# Refining a nanobody against an SH3 domain-containing protein

The target was an SH3 domain-containing protein from unclassified Anaerolineae, and the sequence used may represent just one domain. Its binding site combined strands carrying arginines and hydrophobic side chains with the surrounding loops.

Target sequence: MSRTSSTPQVEITPTSTMGPELPPSPTPPELPEQDFDHGQLVTVFGTGGDGLRLRNAPDLDAAIGFLGLENEVFRVIDGPIDSDGYIWWYLVNPYEGSKSGWAVANYLRSADAP

Starting nanobody: EVQLVESGGGLVQPGGSLRLSCAASGFTFSSYDMAWFRQAPGKEREFVAESKASGSTNYGASVVGRFTMSRDDSKNTVYLQMNSLRAEDTAVYYCAATSPRRAVLGFEYWGQGTLVTVSS

Folding the sequences together gives this model.
């Protein structure tokens, strides 16, 4: 009987075991359930300090209405809309209505106490 | 190294006009979204205008109809023409740039700013 050698998977030498990792663009946070209610408060979270665009329409080409800061609070007024690979919510600052726009859910968290 | 250098700020009377410039280097200018923001003393940074690499331009509500943003890809420069200036337009004006693939977040690169003072 000839020697039957399973083709051993040649172990690929680990590449870049010591190499520095290039930082990618900010990764969206892993989503807990992003099921917001109309009228609820949310905060901007996880932007790394760059803030979150609030836009005049729920798409990536729409005009910026406002640039929301990390930890800024907004009220959910409308949505969700599925567009451009994101889920969008319409947000309005509860004290200044001009601070408003459509934002992606990835960088929003409920402002309610857990 | 990315650099954004604003110029053209100064003192102007209410109702007057001023044109700002922002010279850019260190990236493929025609592929980036460019924007103007402003910050008045004691206030949060405010969106003024954006010129997207795709060719569209949009404005903040407080300046629409008075300010016009343009870009000249051959000079790697964006401009902000400010007309009908008001005291509330007094601020440091910043040029900003970002890759379109970061379109949900704020801007990657910022200039040092140029001061516009509208004296009443």

Every structure and binding outcome here was computed, and none was measured. Residues are numbered sequentially along each chain, and belong to the nanobody unless identified as the target's.

In the starting model, the third binding loop, CDR3, hydrogen-bonded through its backbone to target Gly51, Arg53 and Arg55. Each round changed the best design so far, called the working design, and was compared with it.

## Round 1

Tyrosine in place of Lys52 (CDR2), with lysine in place of Glu108 (CDR3), left the nanobody a stronger predicted binder. Lys52 had sat near the like charges of target Arg53 and Arg55, and the neutral tyrosine, which only grazed them, plausibly relieved that repulsion. Lys108 packed against target Asp50, where glutamate had made no steady contact. The pose shifted, and Arg101 reached target Pro24. Either change could have been responsible, and both were kept.

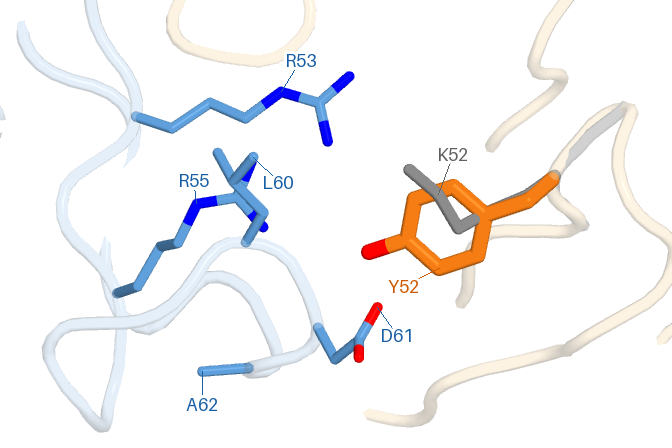
Tyrosine in place of Lys52 near target Arg53, Arg55 and Leu60, with the old side chain gray, the new one orange and target residues blue. The close-ups each come from a single predicted structure, whose polar contacts are dashed; the text follows the consensus of the predictions, so the two can differ.

## Round 2

Aspartate in place of Ser31 (CDR1), with valine in place of Pro100 (CDR3), seemed to raise predicted affinity. Neither position touched the target steadily before or after, so the contacts offered no explanation, although the pose moved. Both changes joined the working design.

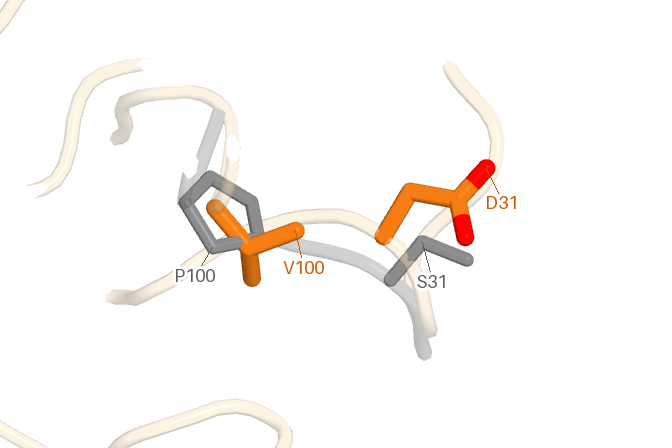
Aspartate in place of Ser31 and valine in place of Pro100, with no target residue close enough to draw.

## Round 3

The variant with isoleucine in place of both Thr98 and Gly106 (CDR3) had far lower predicted affinity and was discarded. It could not be placed reliably on the target. Thr98 had only brushed target Arg53, whereas Gly106 had made a backbone hydrogen bond with target Gly51. Glycine permits close approaches and unusual backbone angles, which a branched side chain may have prevented.

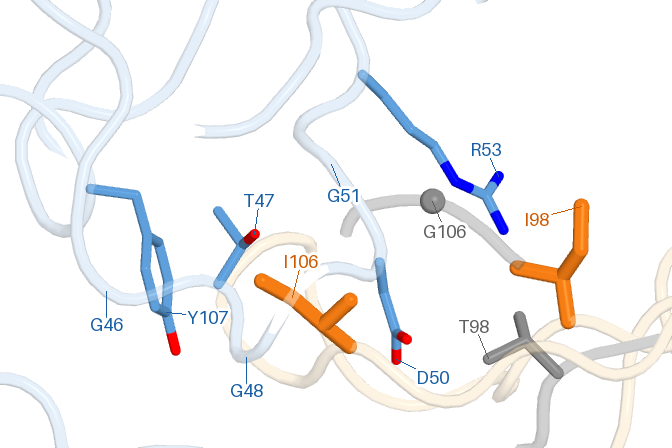
Isoleucine in place of Thr98 and Gly106, near target Asp50, Gly51 and Arg53.

## Round 4

With threonine in place of Ser99 and proline in place of Leu105 (both CDR3), predicted recognition deteriorated sharply. No trustworthy pose emerged, and the pair was dropped. Ser99 had lacked steady contacts, but Leu105 had packed against target Thr47 and Tyr107 and hydrogen-bonded through its backbone to target Arg53. Proline restricts the backbone and has no amide hydrogen, so it may have disrupted this arrangement.

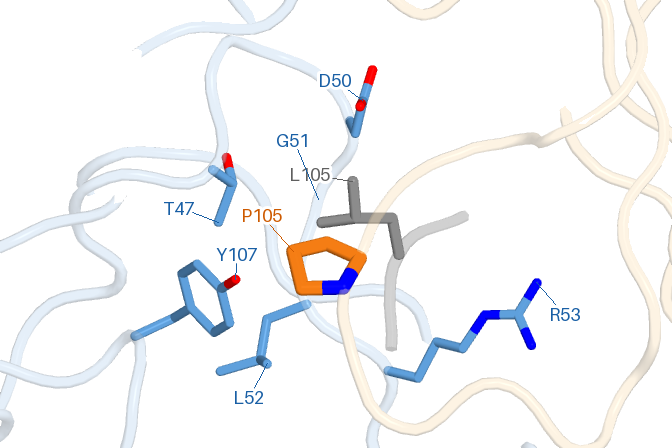
Proline in place of Leu105, near target Thr47, Arg53 and Tyr107.

## Round 5

Phenylalanine in place of Gly26 (CDR1), with leucine in place of Glu50 (CDR2), made a much weaker predicted binder. Its pose was uncertain, and neither change was kept. Gly26 had made no steady contact, while Glu50 had formed a salt bridge with target Arg53. Leucine cannot balance that positive charge, making it the likelier cause.

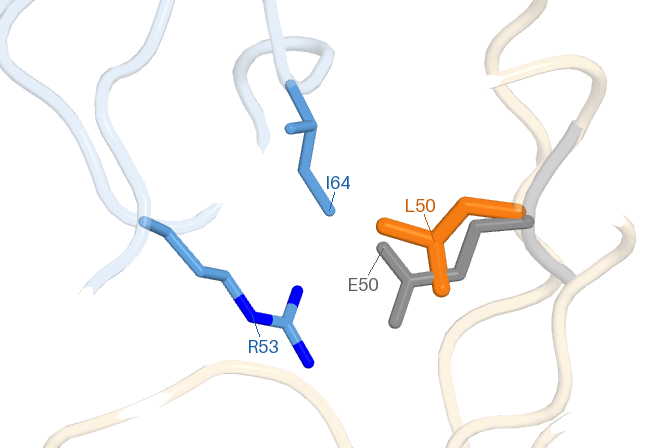
Leucine in place of Glu50, near target Arg53 and Ile64.

## Round 6

Arginine in place of Tyr32 (CDR1), with lysine in place of Gly106, appeared to lower predicted affinity greatly. This variant also lacked a dependable pose and was set aside. Tyr32 had no steady target contact to lose. Suspicion again fell on position 106, where any side chain might disturb the backbone pairing with target Gly51.

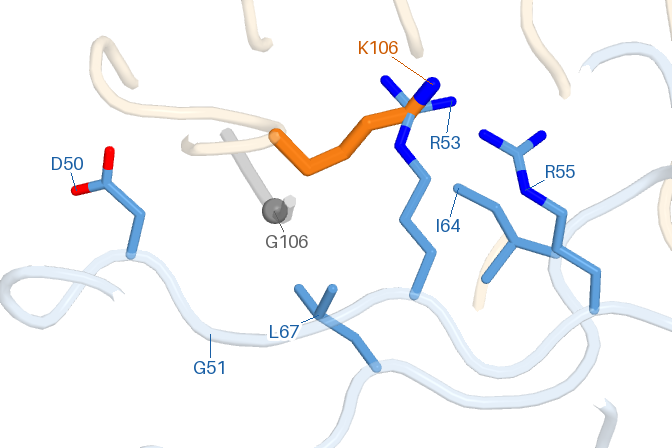
Lysine in place of Gly106, near target Asp50, Gly51 and Arg53.

## Round 7

For glutamine in place of Glu50 and valine in place of Arg101 (CDR3), computed affinity was far lower. No convincing complex formed, and both were rejected. Arg101 had no steady contact in the working design at this stage. Glutamine resembles glutamate in shape but is neutral, suggesting that target Arg53 needed the charge itself.

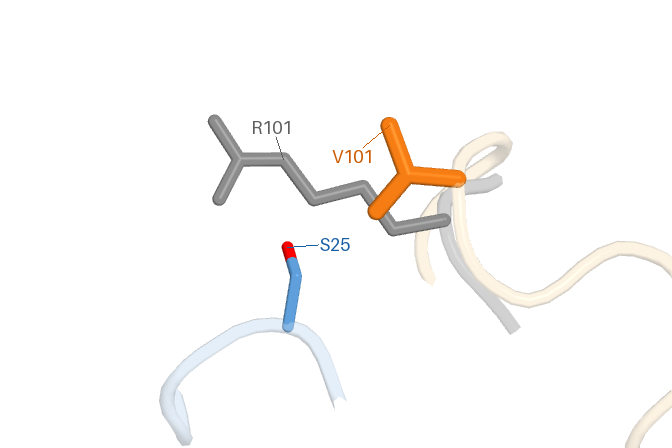
Valine in place of Arg101, near target Ser25.

## Round 8

Given glycine in place of Ala103 (CDR3) and histidine in place of Leu105, modelled recognition fell steeply, so neither was retained. Both positions kept their contacts, and Asp33 even gained a salt bridge with target Arg53, although Glu44 came near the like charge of target Glu96. The contacts did not clearly explain so large a loss. Glycine may have loosened the loop, or polar histidine may have suited the surface at target Thr47 and Tyr107 poorly.

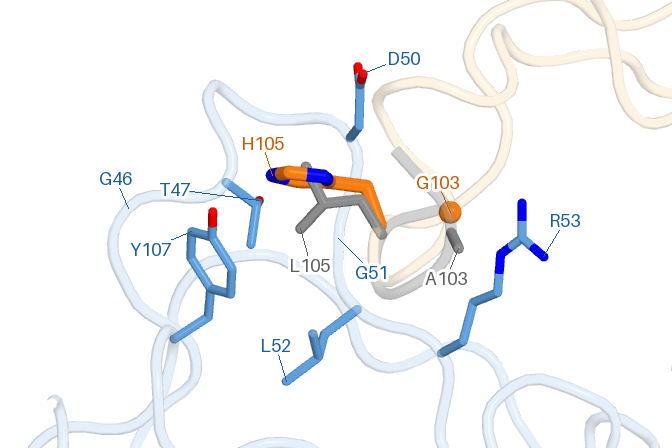
Histidine in place of Leu105 and glycine in place of Ala103, near target Thr47, Arg53 and Tyr107.

## Round 9

Serine in place of Gly26, with tryptophan in place of Leu105, left a far weaker predicted binder. It had no reliable pose and was abandoned. Gly26 had no steady hold on the target, though it may have shaped CDR1. Tryptophan's double ring was possibly too large for leucine's place against target Thr47 and Tyr107.

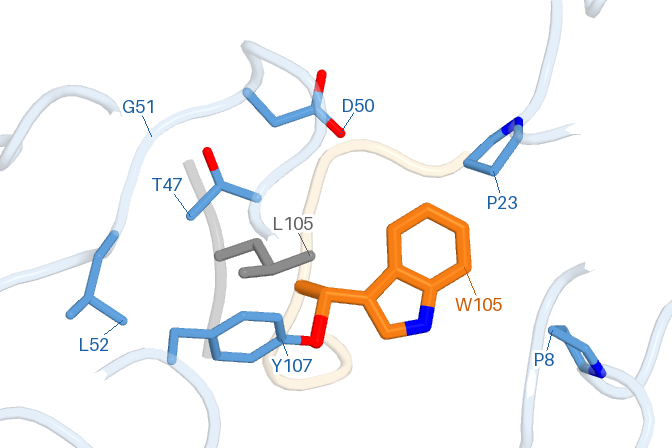
Tryptophan in place of Leu105, near target Thr47, Leu52 and Tyr107.

## Round 10

Lysine in place of Ser56 (CDR2), with isoleucine in place of Ala103, seemed to leave predicted affinity higher. Lys56 packed against the oppositely charged target Asp61, where serine had made no steady contact. Ile103 preserved alanine's backbone bonds to target Arg53 and Arg55 and added hydrophobic packing against target Leu60. As the pose shifted, Tyr52 gained hydrogen bonds to target Arg55 and the backbone of target Leu60. Both changes entered the working design, their separate contributions unknown.

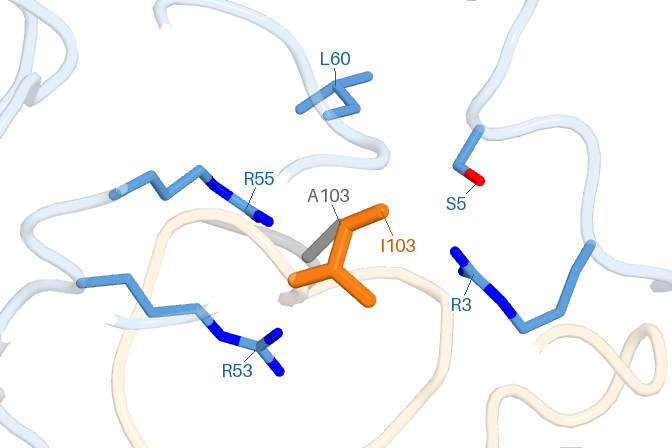
Isoleucine in place of Ala103, near target Arg53, Arg55 and Leu60.

## Round 11

The variant with leucine in place of Asp33 (CDR1) and valine in place of Ile103 had lower predicted affinity and was not kept. Position 33 merely grazed target Arg53 either way, though a nearby negative charge was removed. The shorter valine held the backbone bonds but no longer reached target Leu60, suggesting that this packing mattered. The pose shifted, and Lys108 lost touch with target Asp50.

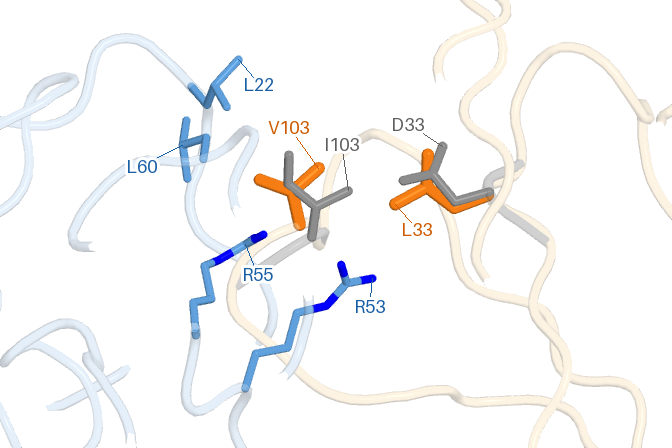
Valine in place of Ile103 and leucine in place of Asp33, near target Arg53, Arg55 and Leu60.

## Round 12

With arginine in place of Tyr59 (CDR2) and isoleucine in place of Leu105, predicted recognition deteriorated greatly, and the pair was discarded. Position 59 still only brushed target Ala63, and Ile105 kept leucine's contacts. In the shifted pose, Lys56 gained a hydrogen bond to the backbone of target Asp61, while Lys108 left target Asp50. These small differences did not readily account for the decline.

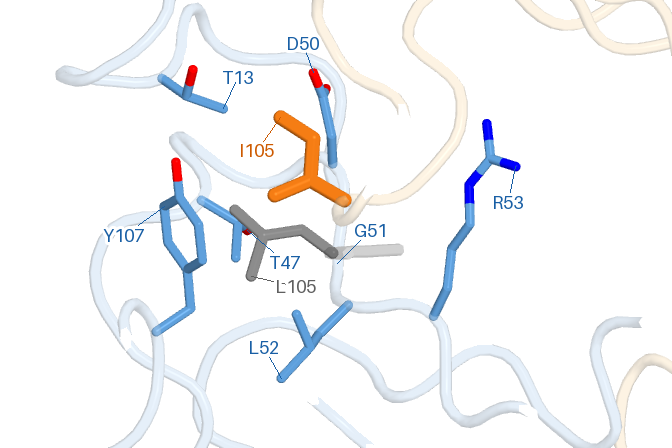
Isoleucine in place of Leu105, near target Thr47, Arg53 and Tyr107.

## Round 13

Tryptophan in place of Tyr52, with proline in place of Gly106, produced a much weaker predicted binder. No credible pose was found, and neither change survived. Tryptophan lacks the hydroxyl with which tyrosine could bond to target Arg55 and Leu60, and proline may have broken the backbone pairing with target Gly51. Either could have sufficed.

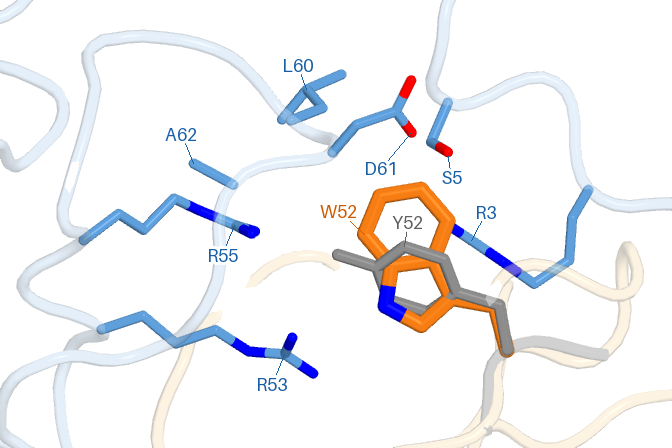
Tryptophan in place of Tyr52, near target Arg55, Leu60 and Asp61.

## Round 14

Tyrosine in place of Asp31, with glutamine in place of Glu50, appeared to cut predicted affinity sharply, and both were rejected. Tyr31 made new contacts with target Leu22 and Pro23, and Val100 also reached that proline. Asp33 and Lys56 gained salt bridges with target Arg53 and Asp61, respectively. However, Gln50 hardly touched target Arg53, and Lys108 lost target Asp50. The added contacts apparently could not replace the Glu50 salt bridge.

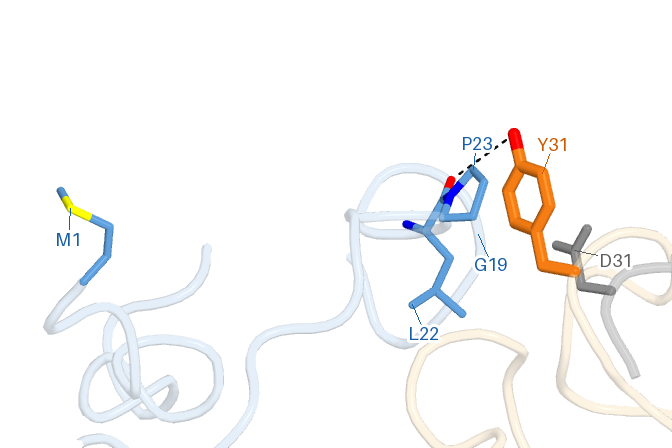
Tyrosine in place of Asp31, near target Leu22 and Pro23.

## Round 15

For serine in place of Ala53 and methionine in place of Asn58 (both CDR2), computed affinity was much lower, so the working design stood. Nanobody position 53 made no steady contact in either form. Asn58 had hydrogen-bonded to the backbone of target Asp61 and packed against target Ala63, whereas methionine only skimmed target Leu67. Losing that polar anchor may explain why the pose moved and Lys108 left target Asp50.

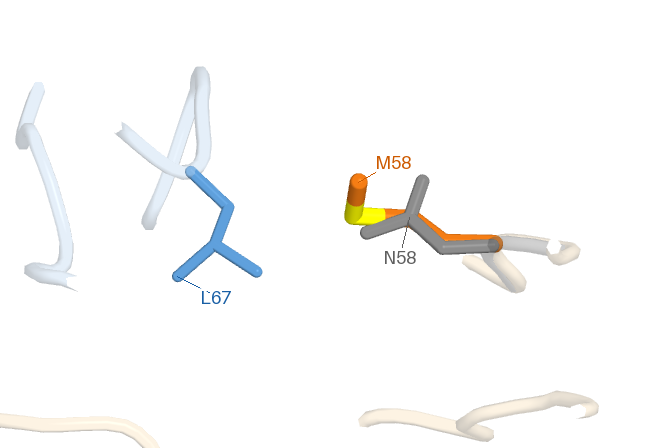
Methionine in place of Asn58, near target Leu67.

## Round 16

Given glutamine in place of Asp33 and tryptophan in place of Tyr52, modelled recognition worsened greatly, and the pair was dropped. Gln33 hydrogen-bonded to target Arg53, which aspartate had only grazed. Trp52, however, lost both of tyrosine's hydrogen bonds and scarcely met target Leu60. The pose shifted and Lys108 lost target Asp50. As in round 13, the larger ring seemed a poor substitute.

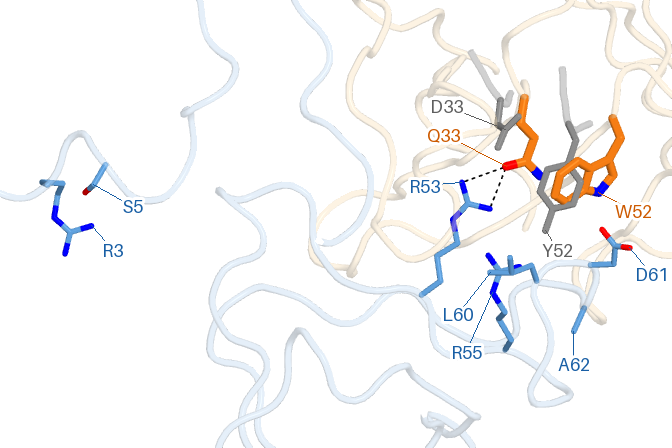
Tryptophan in place of Tyr52 and glutamine in place of Asp33, near target Arg53, Arg55 and Leu60.

## Round 17

Phenylalanine in place of Ala53, with isoleucine in place of Leu105, left a far weaker predicted binder, which was set aside. Phe53, like alanine, made no steady contact, and Ile105 again kept leucine's partners. The pose moved, giving Asp33 a salt bridge with target Arg53 and separating Lys108 from target Asp50. The contacts left the loss unexplained, but together with round 12 it suggested that branching next to the backbone suited position 105 poorly.

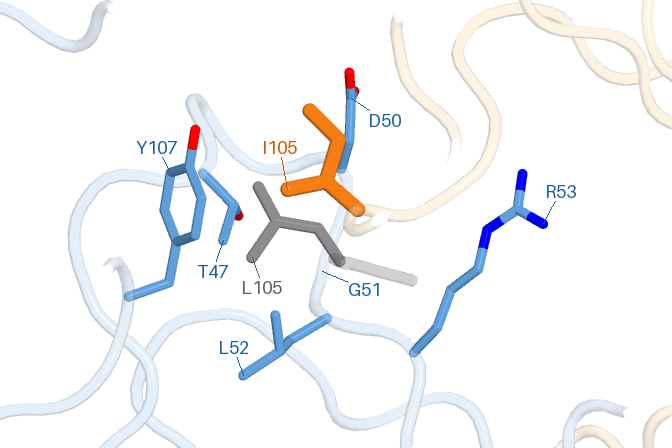
Isoleucine in place of Leu105, near target Thr47, Gly51 and Tyr107.

## Round 18

Isoleucine in place of Val100, with phenylalanine in place of Leu105, seemed to leave predicted affinity about where it was. Position 100 still had no steady contact. Phe105 preserved the packing against target Thr47 and Tyr107 and the backbone bond to target Arg53, while Gly106 gained a backbone bond with target Asp50. Like leucine, phenylalanine is nonpolar and branches farther from the backbone, which may explain why it was tolerated. With no clear gain, the working design stayed unchanged.

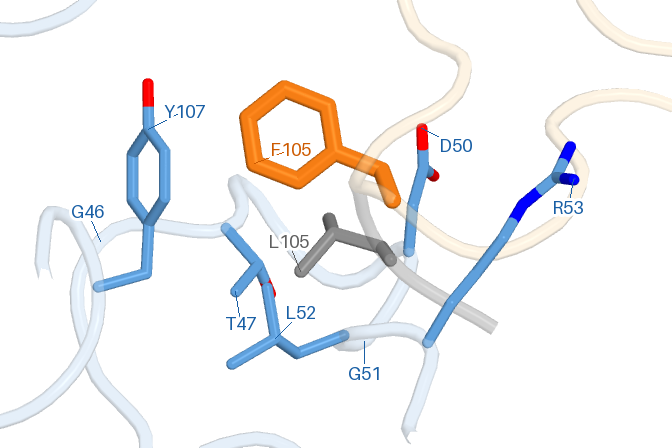
Phenylalanine in place of Leu105, near target Thr47, Arg53 and Tyr107.

## The resulting design

The best design was the one from round 10, carrying Asp31, Tyr52, Lys56, Val100, Ile103 and Lys108. It was predicted to bind far better than the starting nanobody, and its interface was modelled with confidence.

Final sequence: EVQLVESGGGLVQPGGSLRLSCAASGFTFSDYDMAWFRQAPGKEREFVAESYASGKTNYGASVVGRFTMSRDDSKNTVYLQMNSLRAEDTAVYYCAATSVRRIVLGFKYWGQGTLVTVSS

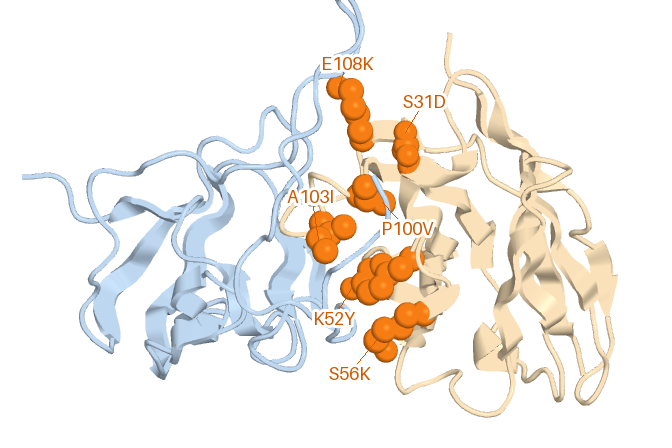
The final complex, with the target pale blue, the nanobody pale orange and side chains that differ from the start as orange spheres.

## What this target wants from a binder

Because changes came in pairs, preferences at single positions remain inferences. The predictions favored a CDR3 whose residues 103 to 106 hydrogen-bonded through the backbone to target Gly51, Arg53 and Arg55. Its preferred side chains were isoleucine at 103, long enough to reach target Leu60, leucine or phenylalanine at 105, and glycine at 106.

In CDR2, they favored a negative charge at 50 for target Arg53, tyrosine at 52 for target Arg55 and Leu60, and asparagine at 58 for the backbone of target Asp61. Lysines at 56 and 108 suited the acidic target Asp61 and Asp50.

Other contacts were present but never varied. Val104 packed against target Tyr86, Val104 and Tyr107, Phe107 against target Arg53 and Ile64, and the framework's Phe37, Phe47 and Trp110 covered target Ile64 and Leu67. Glu44 and Arg102 formed salt bridges with target Lys99 and Asp50, respectively.

The predictions argued against neutralizing Glu50, replacing Gly106, putting lysine or tryptophan at 52 or methionine at 58, and using proline, histidine, tryptophan or isoleucine at 105. New peripheral contacts did not rescue designs that had lost a central one.